Side-chain replacements in a nanobody against WrbA

The target was the multimeric flavodoxin WrbA from Oscillospiraceae: MAKRMLALLGSPRRSGMVSRMLDVAVQRAEKAGWEVVRFDLYELALLPCTGCMACRGGACCPLPDRLPPLRRELLRCDLCVLAAPVYFANVPGPVKTMFDRLAGSVMEDTSTFPRPLLKKEQRYLLLTACTTPSPFSWLCGQSRGALRAMKEFFGTAGMRKLGSVVFAGSRGKSALPDGVRRKILARMDRLLGGVRQGG

The starting nanobody, numbered sequentially along its chain, was: QVQLVESGGGLVQAGGSLRLSCGASGTISRIYSMGWYRQASGKQRELVASINSYGDTDYADSVKGRFTISRDNAKNTVYLQMNSLKPEDTAVYYCKAYRWGGAIQEKYWGQGTQVTVSS

Here is the predicted structure of the unmutated complex.
Amino acid sequence: MAKRMLALLGSPRRSGMVSRMLDVAVQRAEKAGWEVVRFDLYELALLPCTGCMACRGGACCPLPDRLPPLRRELLRCDLCVLAAPVYFANVPGPVKTMFDRLAGSVMEDTSTFPRPLLKKEQRYLLLTACTTPSPFSWLCGQSRGALRAMKEFFGTAGMRKLGSVVFAGSRGKSALPDGVRRKILARMDRLLGGVRQGG
Amino acid sequence: QVQLVESGGGLVQAGGSLRLSCGASGTISRIYSMGWYRQASGKQRELVASINSYGDTDYADSVKGRFTISRDNAKNTVYLQMNSLKPEDTAVYYCKAYRWGGAIQEKYWGQGTQVTVSS
């Protein structure tokens, strides 16, 4: 009966600012009594998609790695939070690999449009950081690219966006700024404030 | 594998204080966060306080201002200082830890310690 949050760390640095952003969301969900499962996508080391199409029709990908537990948690979560840094106006390689490997689990190909396999009641929250301060607009454009890639996956899956938070100027910081923390909490409260009373 | 051992529970009068300790042993590297949960008779287990490896803390609203969580990384021990105790704080208190054992974060529970607050 407890609501479930899938927390995805898409950073090579478990102690970095992206991980700390994810922690804010996790702690808030735990305070609301949610069950949280956390994955480190770099450590998971999913094999690249081979394009074999064996996953058509919703079957789990046959590659012999640790995709199945991730797939199971994604299919049954009430909220997925993906935290990843910006690499070259995109997501890091392990995040993109996850998207590719889950294609048959989140959508069904048709002759016109992909049919989503997840539900609009499943929400997603995107957390990202870029190292350069926000006045450098070309780096902010790079975070838009990363967010676009993430939104494409979750949107095609049929999940409904809860929000996104960008931490610009993350390099060299020793703590997560209060403003960033408050933005994450505000997004979480849109969902958790409506689900649990008195929290 | 991580083993968590709680101590410091007992019987105390309302308004009194107790300090709970939870020591971690075993493969204690990569412990990320630790915390305290409690379960009163006939109720669901609830979060009391948590602390991560960076020192960030969170508290249940019912204990804010009365309880303080702290962590001694050298001893791999988490503490819960419980002040101004009320009868409604009576419960079994459980230590919980999260550890990165691999790609999926693992959860560990202690066996629990009874706290009883008499009116």

All structures and outcomes here were computed predictions, untested by experiment.

Step 1 combined I104H and Q105Y, and the predicted grip on the target loosened greatly. In the binder's CDR3 loop, Ile104 had rested against target Phe39 and Pro69, while Gln105 had paired backbones with target Arg38. The variant could not be placed reliably, and the starting design remained the incumbent.

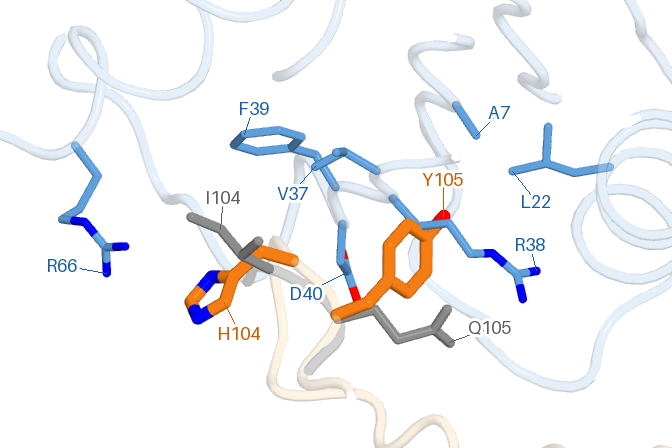
I104H and Q105Y overlaid on the earlier pose near target Arg38 and Phe39, with old side chains gray, new ones orange and target residues blue. In every panel, a dashed line is a polar contact in that particular model; the discussion ignores those that don't recur across predictions.

When step 2 introduced Y32N and I104T, predicted binding declined. Tyr32 in CDR1 had hydrogen-bonded to target Asp23, which the shorter asparagine scarcely reached. Thr104 kept contact with target Phe39 but lost Pro69. Either loss could have mattered.

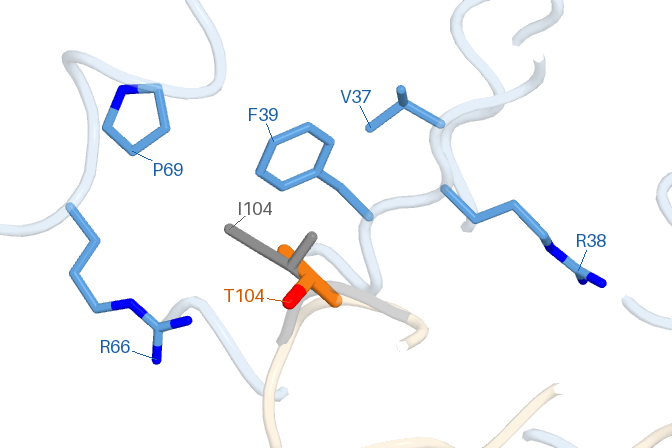
I104T beside target Phe39 and Pro69.

Edited by A103E in step 3, the binder was expected to bind far less strongly. Its Ala103 had paired backbones with target Asp40 and nestled against target Glu43 and Leu44. No dependable pose emerged; glutamate was probably too large, or repelled by the neighboring acids.

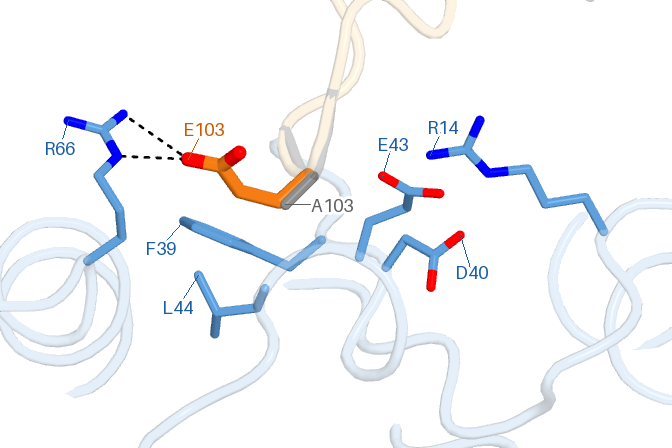
A103E among target Asp40, Glu43 and Leu44.

Given T57P and D58Q in step 4, predicted binding rose. In CDR2, Asp58 had formed a salt bridge with target Lys31, whereas Gln58 hydrogen-bonded to Glu30 and the Gln27 backbone on the same target helix. Pro57 only grazed target Gln27. The binder's backbone also traded a bond from Tyr59 to target Lys31 for one from Asp56 to target Gln27. Both replacements entered the incumbent.

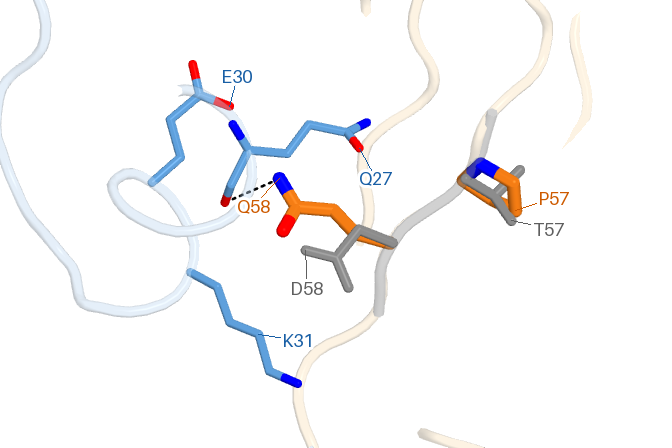
T57P and D58Q beside target Gln27, Glu30 and Lys31.

With Y54S and G102R in step 5, predicted affinity decreased sharply. Tyr54 in CDR2 had covered target Ser15 and Arg20, but serine merely brushed Arg20. Both Tyr54 and the Gly102 backbone in CDR3 had hydrogen-bonded to target Arg14, and neither bond survived.

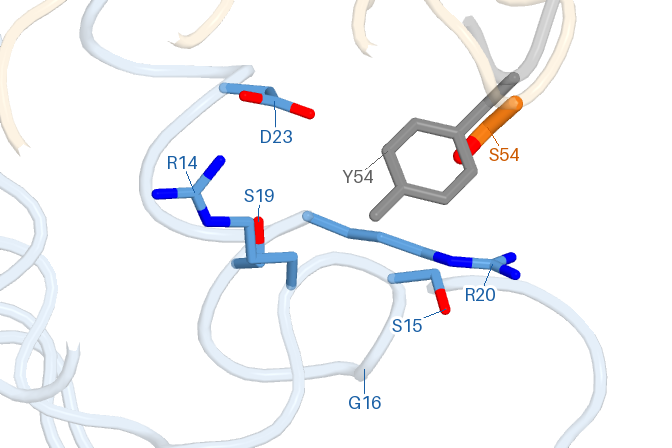
Y54S near target Arg14, Ser15 and Arg20.

Step 6 paired Y32F with Y54F, and the modelled grip tightened. Binder residue 32, which by then lay only against target Arg38, regained contact with target Asp23. Phe54 gave up the hydrogen bond to the target's Arg14 backbone but added Ser19 to its contacts with target Ser15 and Arg20. Ring packing apparently mattered more than the hydroxyls, and both replacements were kept.

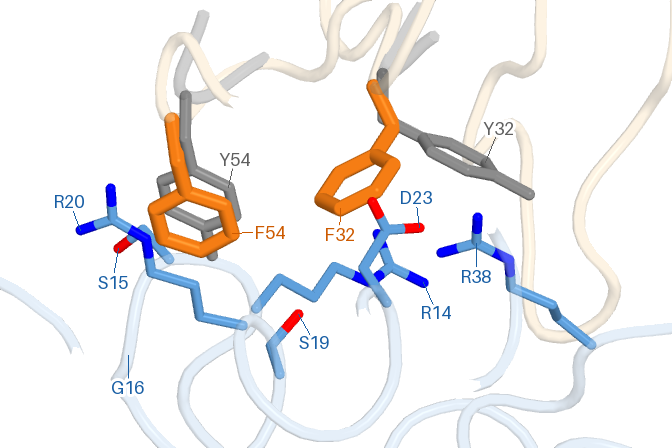
Y32F and Y54F near target Ser15, Ser19, Arg20, Asp23 and Arg38.

When step 7 brought Y98R and K107D into the new incumbent, predicted binding declined. In CDR3, Arg98 turned tyrosine's hydrogen bond with target Glu30 into a salt bridge. However, Lys107 had engaged target Glu35 and the Val36 backbone, and aspartate made no lasting contact. The pair was dropped.

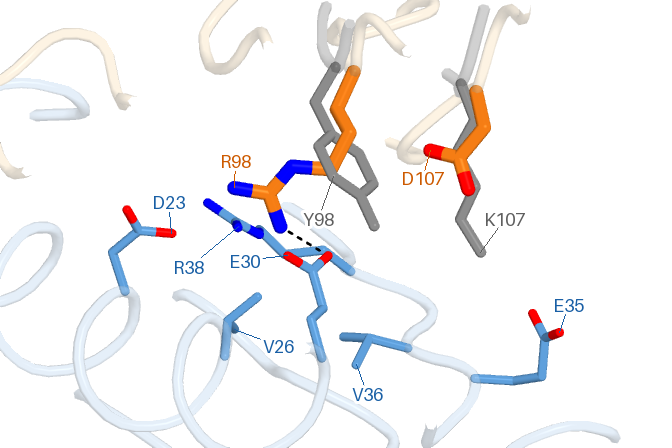
Y98R and K107D near target Glu30, Glu35 and Val36.

Carrying Q105T in step 8, the binder was predicted to bind less strongly. Threonine preserved the backbone pairing and packing with target Arg38, so the local contacts offered little explanation. Farther away, binder Phe32 and Asn52 no longer packed against target Asp23, which may have contributed.

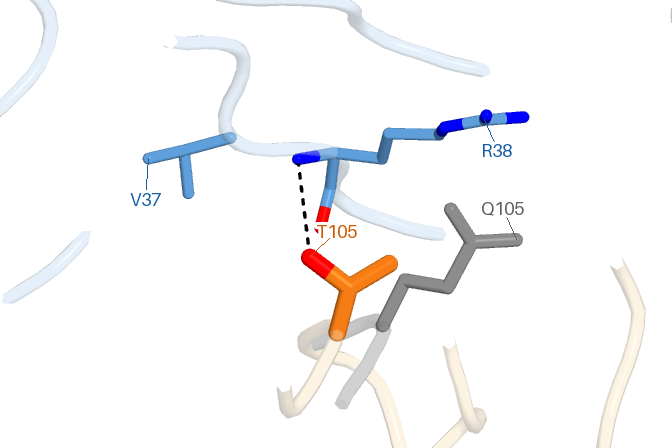
Q105T beside target Val37 and Arg38.

Given I104W and Q105E in step 9, computed binding dropped. Tryptophan kept isoleucine's contacts and also reached target Leu44 and Arg66, while glutamate formed a salt bridge with target Arg38. Yet binder Phe32 and Asn52 again lost their packing against target Asp23, suggesting that local gains cost fit elsewhere.

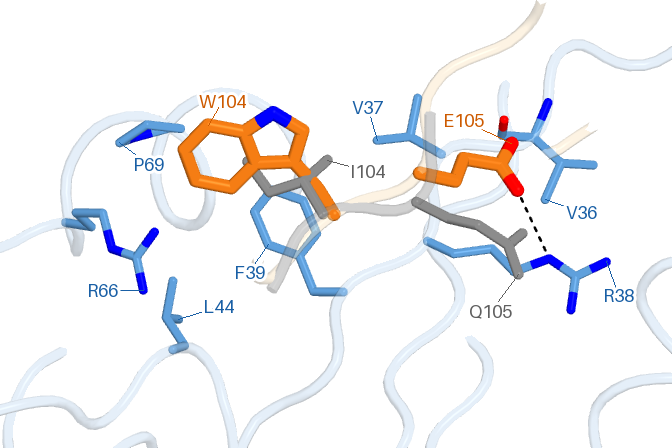
I104W and Q105E near target Arg38, Phe39, Leu44 and Arg66.

With the reversions F54Y and Q58D in step 10, expected affinity decreased steeply. Binder Tyr54 recovered its bond to the target's Arg14 backbone but lost contact with target Ser19. Aspartate at binder position 58 forfeited glutamine's hydrogen bonds and only skimmed the target helix.

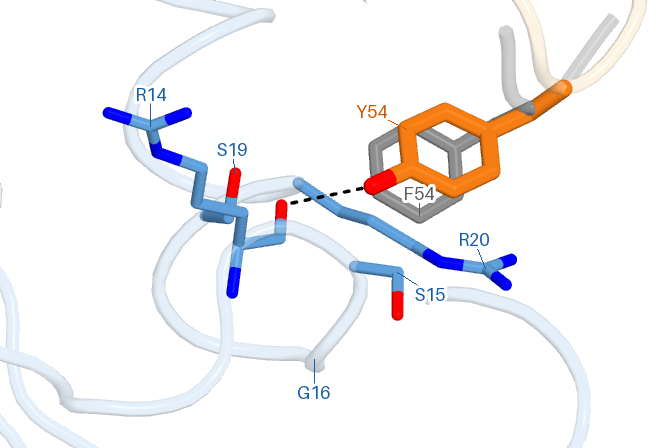
F54Y near target Arg14, Ser19 and Arg20.

Step 11 made Q58D alone, and the predicted grip again loosened greatly. Aspartate restored the salt bridge to target Lys31 at the expense of the bonds to target Gln27 and Glu30. This isolated the value of Gln58 in the incumbent: a longer, neutral amide probably suited the surroundings of the target's acidic Glu30 better.

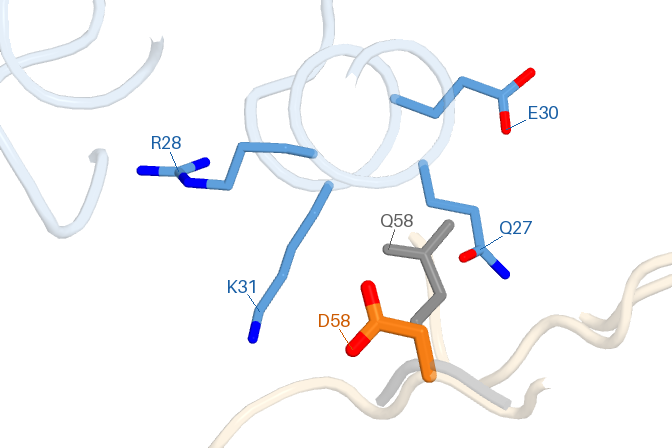
Q58D beside target Gln27, Glu30 and Lys31.

When step 12 introduced F54L and D56N, modelled binding declined severely. The pair removed the ring lying against target Arg20 and the charge that binder Asp56 had used to bridge to that same arginine. The variant's placement was too uncertain for new contacts to be read.

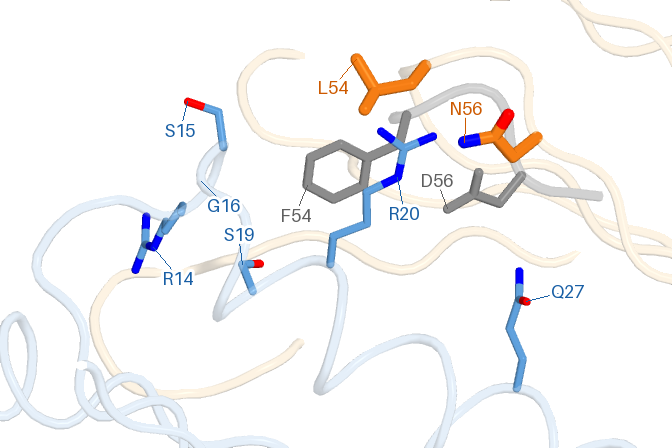
F54L and D56N overlaid on the earlier pose near target Ser15, Arg20 and Gln27.

Edited by A103V in step 13, the binder was expected to bind much less strongly. Valine left alanine's site and met target Arg66 instead. The backbone bonds from binder residues 102, 103 and 105 to target Arg14, Asp40 and Arg38 all disappeared. Even modest, uncharged bulk seemed enough to displace the loop.

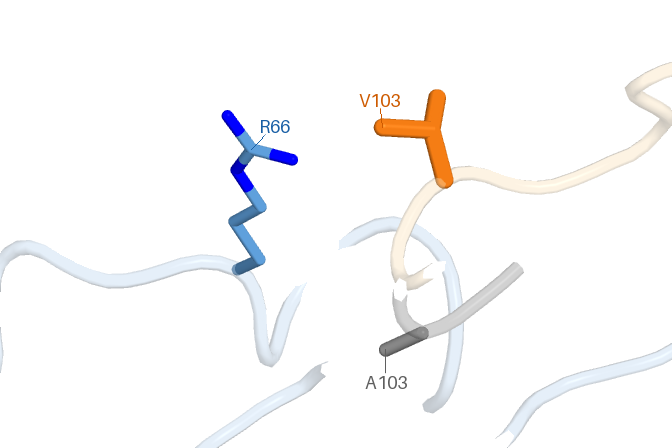
A103V near target Arg66, with the old binder overlaid on the new pose.

Given Y98T and I104R in step 14, predicted binding stayed about level. Binder Thr98 lost tyrosine's hold on target Glu30. Arg104 kept target Phe39, exchanged Pro69 for Val37 and added a salt bridge to target Glu73. Gain and loss may have cancelled, and the incumbent stood.

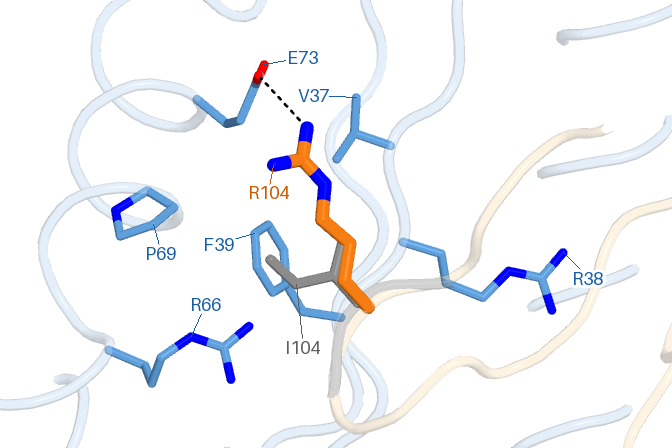
I104R near target Val37, Phe39 and Glu73.

With F54L and Y59E in step 15, predicted affinity decreased greatly, and no trustworthy pose was found. Binder Tyr59 had made only glancing contact with target Lys31, so suspicion fell on the loss of the well-packed Phe54 ring, although leucine was never tested alone.

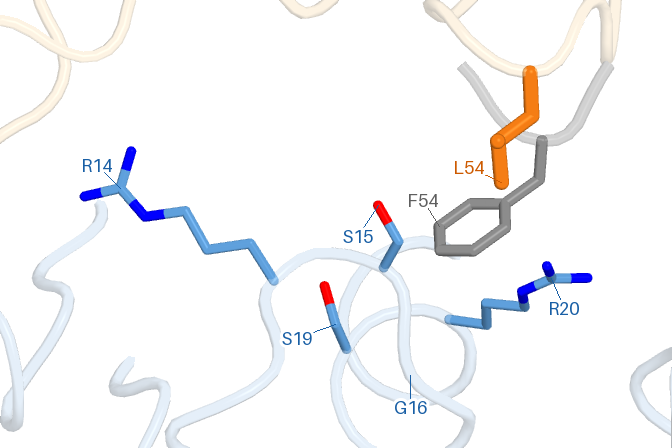
F54L beside target Ser15, Ser19 and Arg20.

Step 16 joined S50R to A103D, and the computed grip loosened drastically. Ser50 in CDR2 had lain just within reach of target Gln27 and Glu30. The variant had no reliable placement, but crowding at binder position 103, beside target Asp40 and Glu43, would fit the earlier results there.

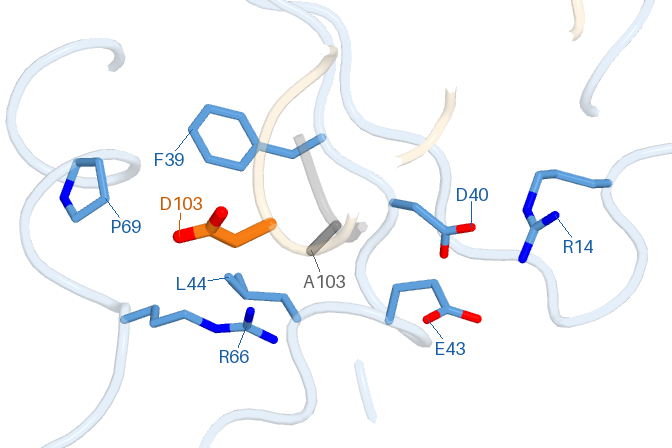
A103D among target Asp40, Glu43 and Leu44.

When step 17 introduced Y98R alone, predicted binding improved. Where tyrosine had hydrogen-bonded to target Glu30, arginine formed a salt bridge and also reached the target's Val36 backbone. Binder Lys96 gained its own bridge to that glutamate. The variant became the incumbent, and the comparison pointed to K107D as the liability in step 7.

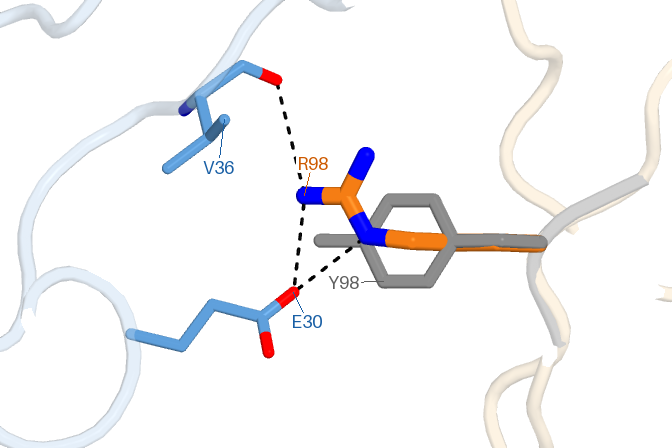
Y98R beside target Glu30 and Val36.

Carrying G102V in step 18, the binder was predicted to bind less strongly. Valine touched target Arg66 but lost glycine's backbone bond to target Arg14. The links from binder Lys96 and Lys107 to target Glu30 and Val36 also went. Glycine may have allowed a loop shape that a branched residue resisted.

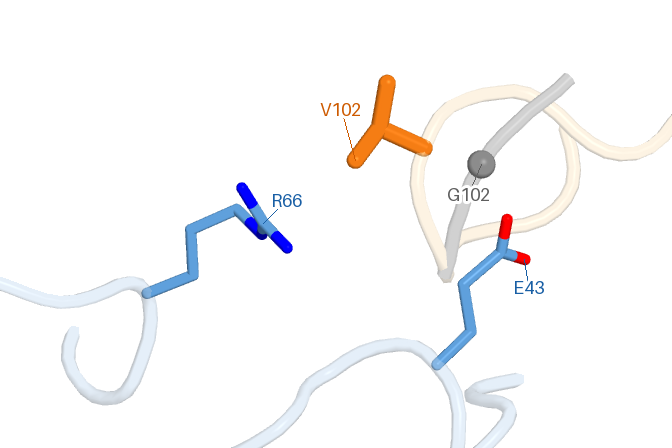
G102V near target Glu43 and Arg66.

The best design came from step 17, carried Y32F, Y54F, T57P, D58Q and Y98R, and was predicted to bind far better than the start: QVQLVESGGGLVQAGGSLRLSCGASGTISRIFSMGWYRQASGKQRELVASINSFGDPQYADSVKGRFTISRDNAKNTVYLQMNSLKPEDTAVYYCKARRWGGAIQEKYWGQGTQVTVSS

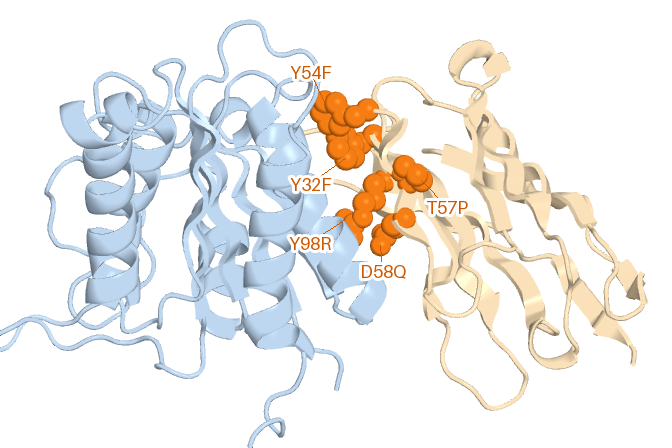
The final complex, with the target pale blue, the binder pale orange and the changed side chains as orange spheres.

The predictions favored a binder whose CDR3 backbone paired with the target strand at Arg38 and Asp40. That loop did best with small residues at Gly102 and especially Ala103, and with glutamine kept at 105. Its Trp100, never varied, and Ile104 supplied packing around target Phe39. Positive side chains at binder positions 96, 98 and 107 complemented target Glu30 and Glu35.

Elsewhere, the predictions favored phenylalanines at binder positions 32 and 54, which were gained together, against target Asp23 and Arg20 respectively. They also favored neutral Gln58, accompanied by Pro57, beside target Gln27, while the retained Asp56 bridged to target Arg20 and Arg181. The changes to avoid were bulk at binder positions 102 and 103, acids at 58, 103 and 107, and probably loss of the ring at 54. An added contact or salt bridge was no assurance of better predicted binding when the surrounding fit was disturbed.